# Nanobody substitutions against a Chloroflexota VOC domain-containing protein

Target sequence: MPVLGISYVAVWSKNLAANRHVFANVLELPISYEDENIVVFETDGAQLVLQRATGADEHLDGTIQFGFHVTELEEVTRALIEAGQTIELDREELGMKQRVTVLRLSSGQSVEFIGE

Starting nanobody, numbered sequentially rather than by an antibody scheme: QVQLVESGGGLVQAGDSLTLSCAASGRISSDYVMGWFRQHPGKEREFVASISWSDGETYYADSVKGRFTISRDDVKNMVYLQMNSLKPEDTAVYYCAAAHLALLSLGRRRYQYWGQGTQVTVSS

Structure prediction before any mutation:
Amino acid sequence: MPVLGISYVAVWSKNLAANRHVFANVLELPISYEDENIVVFETDGAQLVLQRATGADEHLDGTIQFGFHVTELEEVTRALIEAGQTIELDREELGMKQRVTVLRLSSGQSVEFIGE
Amino acid sequence: QVQLVESGGGLVQAGDSLTLSCAASGRISSDYVMGWFRQHPGKEREFVASISWSDGETYYADSVKGRFTISRDDVKNMVYLQMNSLKPEDTAVYYCAAAHLALLSLGRRRYQYWGQGTQVTVSS
């Protein structure tokens, strides 16, 4: 199975600034990218993401989302379908080769698989 | 920071053409991809088209290839979606979105800036 590991863990919150203080200033995690809606911290092997829950995404406030980096996305997607899992259709997100398959867990949570 | 404002939506007949515009305020650099998404009633947002700011490379969802064209004006910080041969199934709220390339590992969360959307309604 071509799963390499967790790519990111995202924490959704309406209050980005308070969460930023904890991870950036108290825990001193290095920031690799930041704007008014998102802070990305580098950790060993995965990114920790703080995401502002506003607009179309306000319903995500208080939730955690995560994804896996994979080497063969079509192979992973096929295996999940063959195992009877609920999959959202793979969508092209950007003008790049990477795509995303979304697994919908029975709890209602989404898990992403990111790869080519 | 980047703010995105869509315009150009409206009510049209099947077969008509319509151009959506997206005005970006703030700094758009070669490190961004701009795109259009749409949300049909009761469904999640789906990808429509994207354009790389650095080289103008474009990508389209299969459902719109040959009918829609994305373009940009980097002097005016504008992105356009020319929609031809519109069908009732193109009825949706259309969103402009922007992604910084540094966010490549974030799956669907690569797009961190979103407009408020513009309604396109195509009647039969």
């Amino acid at each position: 199975m071509p799963v390499l590991g967790i790519s990111y863990v995202a924490v959704w919150s309406k209050n980005l600034a308070a969460n930023r203080h904890v991870f950036a200033n108290v825990l001193e995690l290095p920031i690799s990218y930041e704007d008014e809606n998102i802070v990305v911290f580098e950790t060993d092997g995965a990114q920790l993401v703080l995401q502002r829950a506003t607009g179309a995404d306000e319903h995500l406030d208080g939730t955690i989302q995560f994804g896996f980096h994979v080497t063969e996305l079509e192979e992973v997607t096929r295996a999940l379908i063959e195992a009877g899992q609920t999959i959202e259709l793979d969508r092209e997100e950007l003008g790049m080769k990477q795509r995303v398959t979304v697994l919908r867990l029975s709890s209602g949570q989404s898990v992403e698989f990111i790869g080519e | 920071q980047v703010q995105l404002v869509e315009s150009g939506g409206g009510l049209v007949q099947a077969g008509d053409s319509l151009t959506l515009s997206c005005a970006a305020s703030g700094r758009i650099s070669s490190d961004y991809v701009m795109g259009w998404f749409r949300q049909h009633p009761g469904k999640e947002r789906e990808f429509v088209a994207s354009i790389s700011w650095s080289d103008g490379e474009t990508y389209y969802a299969d459902s719109v290839k040959g009918r829609f064209t994305i373009s940009r004006d980097d002097v005016k910080n504008m992105v356009y979606l020319q929609m031809n041969s519109l069908k009732p199934e193109d009825t949706a709220v259309y969103y402009c979105a922007a992604a910084h390339l540094a966010l490549l590992s974030l799956g669907r969360r690569r797009y961190q800036y979103w407009g408020q959307g513009t309604q396109v309604t195509v009647s039969s």

All structures were modelled, so every effect on binding is a prediction rather than a measurement.

## Tyrosine 59 to valine, leucine 104 to isoleucine, leucine 106 to glutamine

This mutant ranked worse than the starting nanobody, which remained the template. CDR2 Tyr59 had rested on target Gly95, while CDR3 Leu104 met target Met96 and CDR3 Leu106 met target Tyr8 and Val49. Polar glutamine may have suited that last, hydrophobic patch poorly, but the mutant could not be placed reliably.

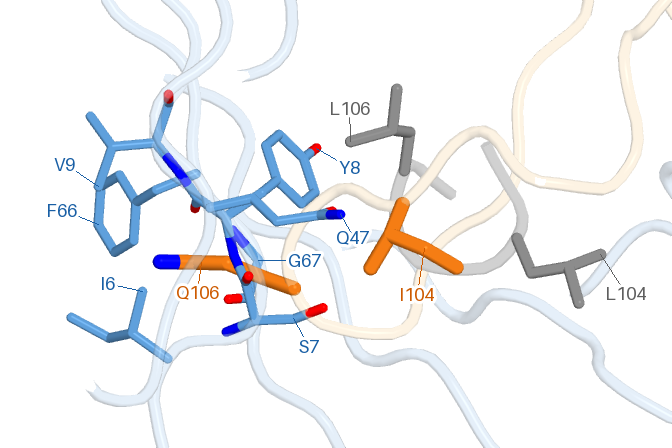
Leucine 106 to glutamine and leucine 104 to isoleucine (old gray, new orange), overlaid on the template's pose near target Tyr8 and Gln47 (blue). The close-ups each come from a single predicted structure, whose polar contacts are dashed; the description keeps to bonds found in a majority of the models.

## Leucine 103 to glycine, arginine 108 to aspartate

These CDR3 substitutions were predicted to impair binding. Binder Leu103 had covered target Tyr33 and Ile38, and binder Arg108 had lain against target Glu112. Lost hydrophobic contact and repulsion between acids were plausible causes, though no dependable pose emerged.

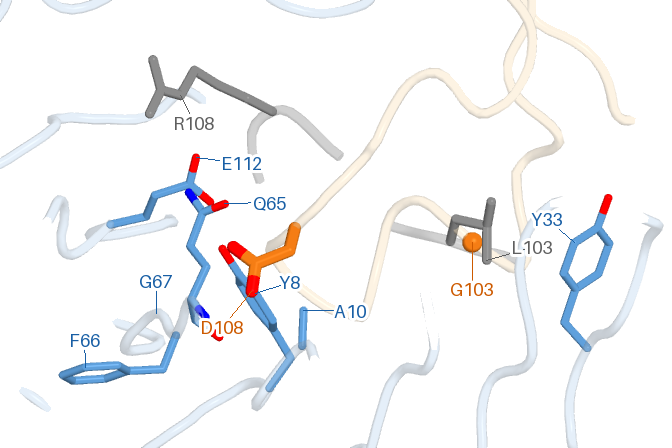
Arginine 108 to aspartate and leucine 103 to glycine, overlaid on the template's pose near target Tyr33 and Glu112.

## Tyrosine 59 to glutamine, leucine 106 to arginine

The pair ranked worse than the template. It removed the ring beside target Gly95 and put a charge where leucine had met target Tyr8 and Val49. Burying that charge would probably be costly, although the mutant's placement was uncertain.

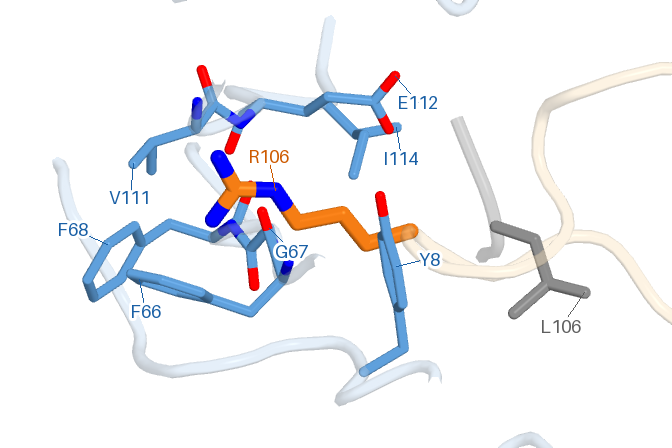
Leucine 106 to arginine, overlaid on the template's pose near target Tyr8 and Glu112.

## Leucine 101 to phenylalanine, arginine 109 to lysine, tyrosine 111 to arginine

With these CDR3 substitutions the modelled interface deteriorated. In the template, Leu101 grazed target Met96, Tyr111 leaned on target Leu94, and Arg109 lay against target Trp12 while hydrogen-bonding to target Gln65. Lysine lacks arginine's flat, multi-donor head, but without a trustworthy pose the cause stayed open.

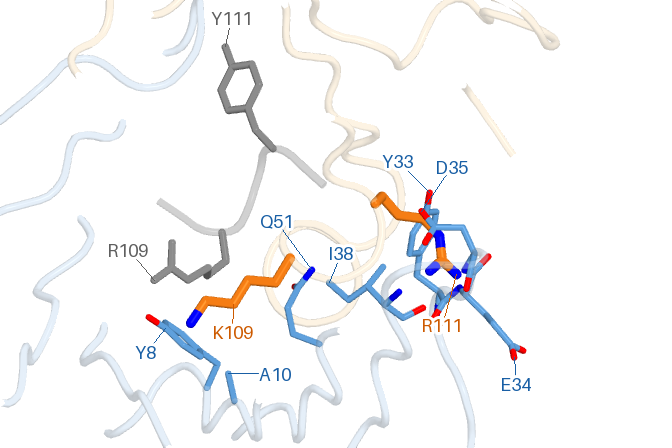
Arginine 109 to lysine and tyrosine 111 to arginine, overlaid on the template's pose near target Tyr33 and Gln51.

## Tyrosine 32 to leucine, arginine 109 to glutamate, arginine 110 to glutamine

This mutant ranked worse. CDR1 Tyr32 had only brushed target Tyr33, whereas binder Arg110 had contacted target Leu94 and hydrogen-bonded to target Gln98. Replacing both arginines, one with an acid, may have been unfavorable at this acid-rich site; the new arrangement was unresolved.

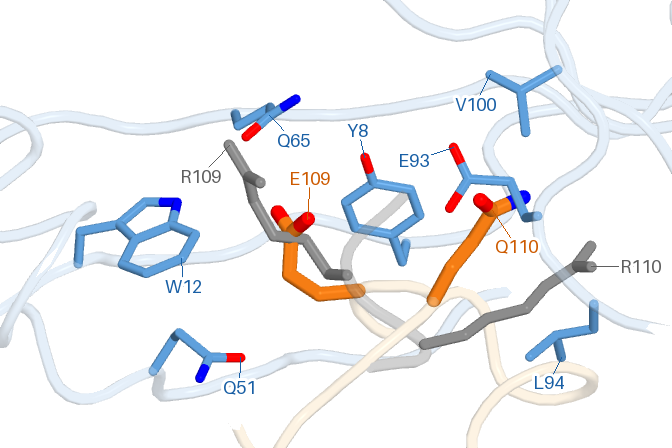
Arginine 109 to glutamate and arginine 110 to glutamine, overlaid on the template's pose near target Trp12 and Leu94.

## Leucine 101 to lysine, glycine 107 to tyrosine

This CDR3 mutant ranked far better and became the template. Where glycine had made only glancing contact, binder Tyr107 settled against target Leu89, Val102 and Glu112, with a backbone hydrogen bond to the last. Binder Lys101 had no stable partner.

The nanobody shifted: its Glu57 gained a salt bridge to target Lys97, its Ala102 traded target Tyr33 for Ser32 and Gln47, and its Leu104 left target Met96. The ring's added packing may have helped, but neither substitution was tested alone.

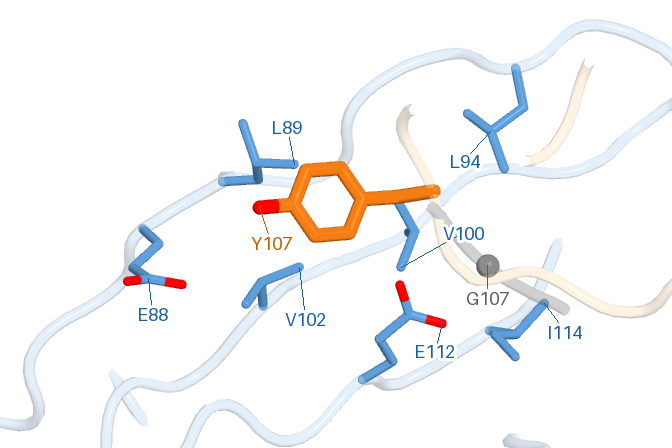
Glycine 107 to tyrosine, with target Leu89, Val102 and Glu112.

## Leucine 104 to tyrosine, serine 105 to glycine, arginine 108 to tryptophan

Together these were predicted to impair binding severely. Binder Leu104 had contacted target Ser7 and Gln47; in a shifted pose, tyrosine instead hydrogen-bonded to the backbone of target Leu94 and Gly95. Binder Trp108 reached target Trp12 where arginine had been unengaged. These gains were perhaps outweighed by losing binder Ser105's hydrogen bond to target Glu112 and the salt bridge to target Lys97.

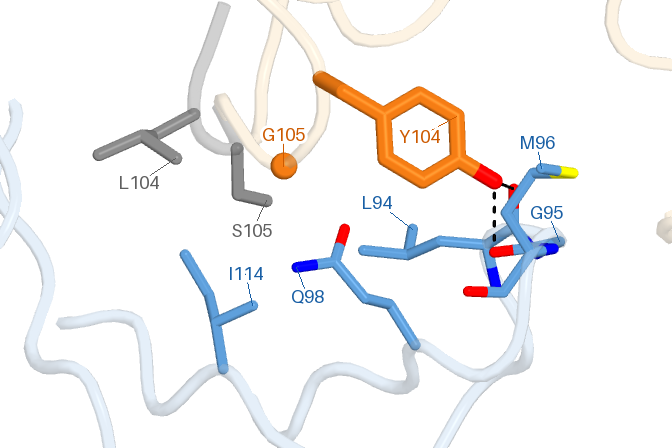
Leucine 104 to tyrosine and serine 105 to glycine near target Gly95 and Met96, with the template overlaid on the new pose.

## Serine 52 to leucine, glutamate 57 to serine, tyrosine 107 to glycine

The modelled interface improved, and this mutant became the template. In CDR2, Leu52 found a hydrophobic partner in target Met96, which serine had lacked, while Ser57 gave up the bridge to target Lys97. The pose moved again, pairing framework Asp62 with target Arg99 but also bringing framework Lys65 near that positive charge. Binder Gly107 once more only skimmed the surface, so tyrosine there was dispensable in this combination.

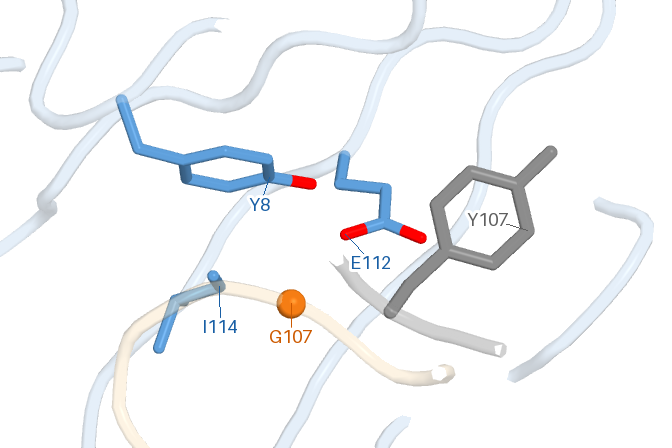
Tyrosine 107 to glycine near target Tyr8, Glu112 and Ile114, with the template overlaid on the new pose.

## Serine 105 to histidine, glycine 107 to alanine

The mutant ranked far worse. Both CDR3 positions touched the target only lightly before and after, so local contacts did not explain the drop. Elsewhere, binder Asp62 lost target Arg99 and binder Leu104 lost target Gly95, possibly because larger residues altered the loop's shape.

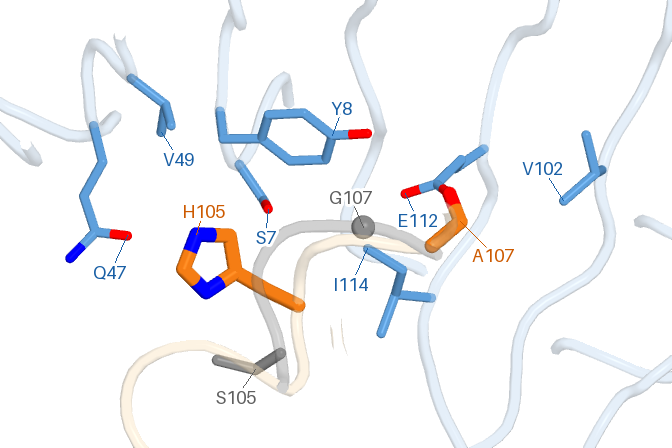
Glycine 107 to alanine and serine 105 to histidine, with target Tyr8, Gln47 and Glu112.

## Serine 50 to phenylalanine, tyrosine 59 to arginine, arginine 110 to glycine

The modelled interface deteriorated sharply. CDR2 Phe50 replaced a hydrogen bond to target Gly95's backbone with packing. Binder Tyr59 had spanned target Glu93, Gly95, Met96 and Lys97, whereas arginine held only Glu93, albeit with a salt bridge. Binder Gly110 lost the hydrogen bond to target Gln51, and the bridge to target Arg99 broke. The new charge pair apparently could not compensate.

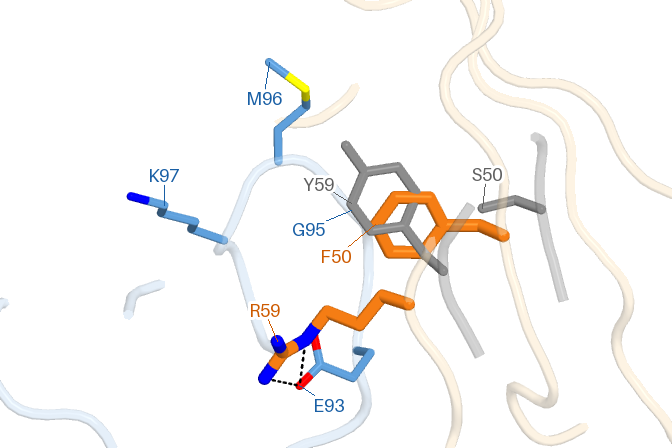
Tyrosine 59 to arginine and serine 50 to phenylalanine, with target Glu93, Gly95, Met96 and Lys97.

## Alanine 99 to threonine, glutamine 112 to threonine

These CDR3 substitutions were predicted to improve binding, and both entered the template. Binder Thr112 kept glutamine's hydrogen bond to target Asp35 and contact with Ile38. It lost the bond to target Tyr33 but added packing and a backbone hydrogen bond at target Asn37, suggesting that a short hydroxyl-bearing residue fitted well. Binder position 99 made no lasting contact in either form, though an indirect contribution remained possible.

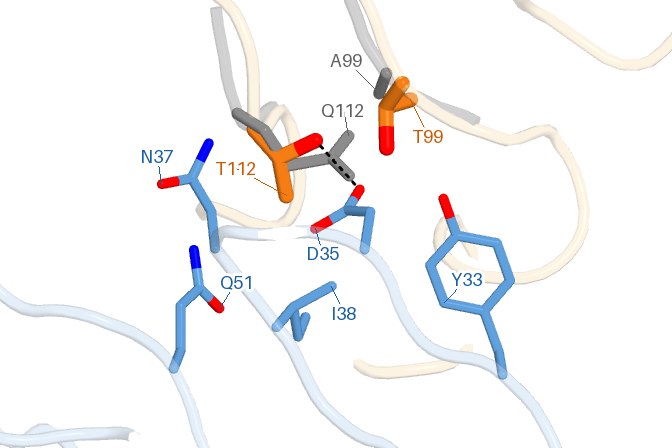
Glutamine 112 to threonine and alanine 99 to threonine, with target Asp35, Asn37 and Ile38.

## Lysine 101 to glutamate, leucine 103 to lysine, leucine 104 to valine

This combination ranked far worse. Its local contacts offered little explanation: binder positions 101 and 104 still met target Met96, Val104 exchanged target Gly95 for Leu94, and Lys103 kept target Tyr33 and Ile38 while adding a salt bridge to Asp35. Losses elsewhere may have mattered, including binder Leu52 on target Met96 and binder Leu106 on target Gln47.

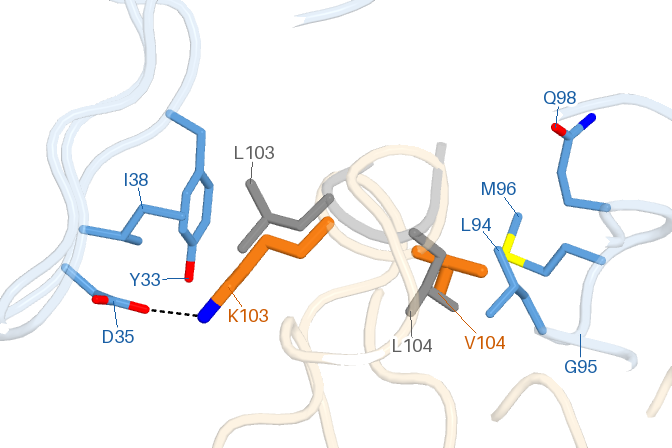
Leucine 104 to valine and leucine 103 to lysine, with target Tyr33, Asp35 and Met96.

## Arginine 110 to tyrosine, threonine 112 to histidine

Binding was predicted to be greatly impaired. Binder Tyr110 did not replace arginine's hydrogen bond to target Gln51. Binder His112 retained target Asp35 and Ile38 but lost Asn37. The rigid rings may have been unable to reproduce the original polar geometry.

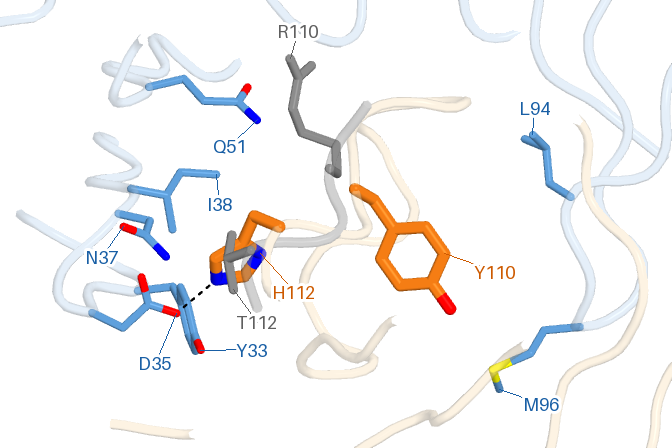
Threonine 112 to histidine and arginine 110 to tyrosine, with target Asp35, Asn37 and Gln51.

## Leucine 104 to asparagine, arginine 110 to serine, tyrosine 113 to serine

This CDR3 mutant ranked far worse than the template. Binder Asn104 exchanged packing on target Gly95 and Met96 for a backbone hydrogen bond to target Gln98. The serines were probably too short to reach target Gln51 and Glu36, the respective hydrogen-bond partners of binder Arg110 and Tyr113.

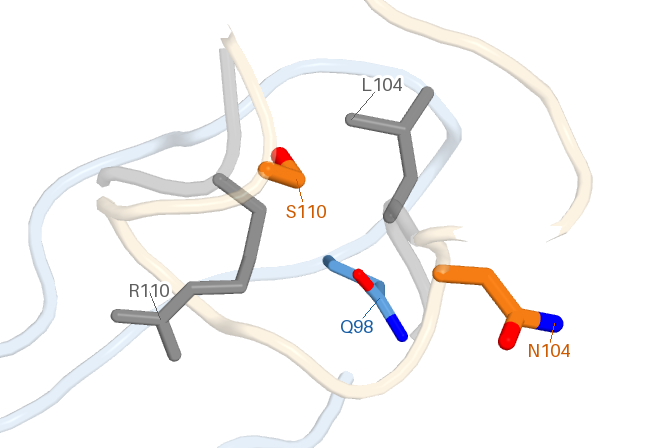
Leucine 104 to asparagine and arginine 110 to serine near target Gln98, with the template overlaid on the new pose.

## Glycine 107 to arginine, tyrosine 111 to phenylalanine, tyrosine 113 to tryptophan

Here the modelled interface deteriorated greatly. The pose shifted, with binder Arg107 against target Glu112. Binder Phe111 lost the hydrogen bond to target Leu94's backbone, and binder Trp113 left target Glu36 for Tyr33. Both tyrosine hydroxyls may have mattered, although added bulk at position 107 could also have contributed.

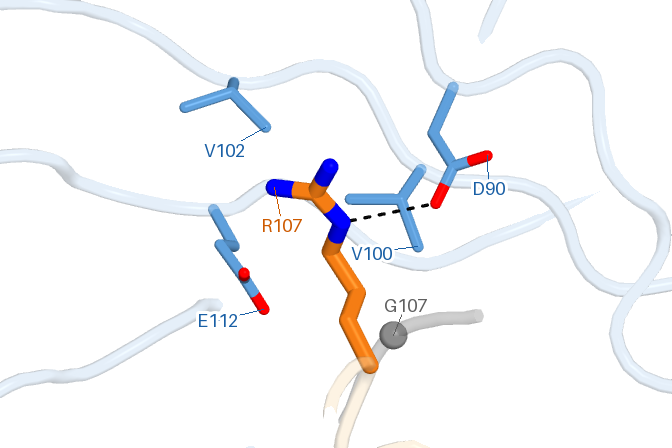
Glycine 107 to arginine near target Asp90 and Glu112, with the template overlaid on the new pose.

## Leucine 106 to asparagine, arginine 110 to histidine, tyrosine 113 to histidine

These substitutions were predicted to impair binding severely. Binder Leu106 had nestled among target Tyr8, Val40, Gln47 and Val49. In a shifted pose, asparagine hydrogen-bonded to target Ser7, Gln47 and Gln98 but abandoned both valines, and neither histidine held a steady contact. The new polar bonds seemingly could not repay those losses.

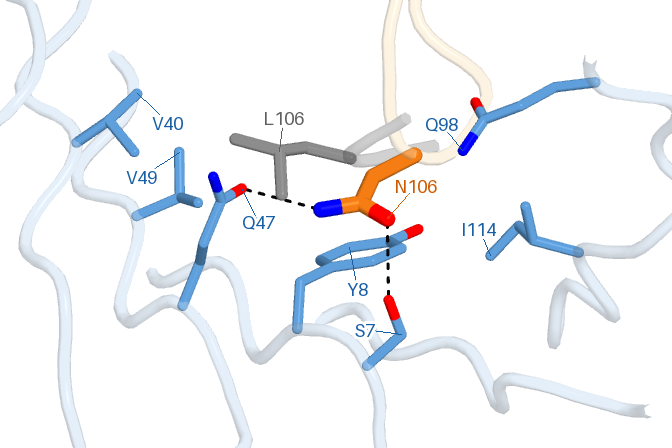
Leucine 106 to asparagine, with target Ser7, Tyr8, Val40, Gln47 and Val49.

## The resulting design and what the predictions favored

The best design ranked far better than the start. It carried serine 52 to leucine, glutamate 57 to serine, alanine 99 to threonine, leucine 101 to lysine and glutamine 112 to threonine.

Final sequence: QVQLVESGGGLVQAGDSLTLSCAASGRISSDYVMGWFRQHPGKEREFVASILWSDGSTYYADSVKGRFTISRDDVKNMVYLQMNSLKPEDTAVYYCAATHKALLSLGRRRYTYWGQGTQVTVSS

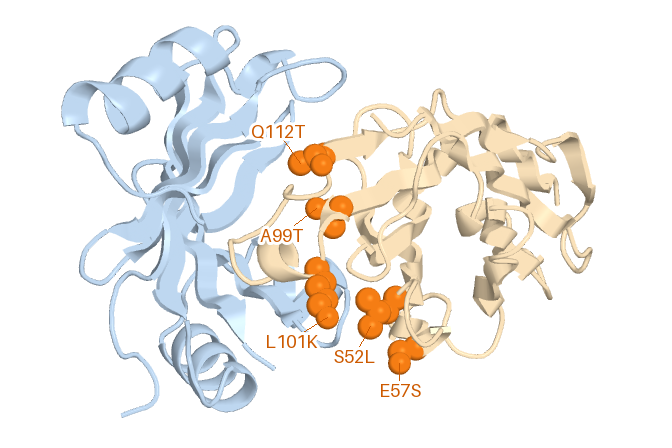
The final complex, with the target pale blue, the binder pale orange and side chains differing from the start as orange spheres.

The predictions favored nonpolar packing on three target patches. Binder Leu103 covered target Tyr33 and Ile38, and binder Leu106 covered target Tyr8, Val40 and Val49. Target Met96 was surrounded by binder Val33, Leu52, Tyr59, Lys101 and Leu104, with framework Phe47 along the preceding stretch.

Around these patches, they favored binder arginines at 108, 109 and 110, facing target Glu92, Trp12 and Gln51 respectively. Hydroxyl-bearing binder Tyr111, Thr112 and Tyr113 hydrogen-bonded to target Leu94, Asp35 and Glu36, while framework Arg45 and Asp62 formed salt bridges with target Asp57 and Arg99. Binder position 107 accommodated glycine or tyrosine in different poses.

Because substitutions always came in groups, each positional preference remained an inference. Overall, the predictions favored keeping binder Ser105 and Tyr59, and avoiding combinations that made binder leucines 103, 104 or 106 polar or replaced the CDR3 arginines, Tyr111 or Tyr113, even when a new hydrogen bond or salt bridge came in exchange.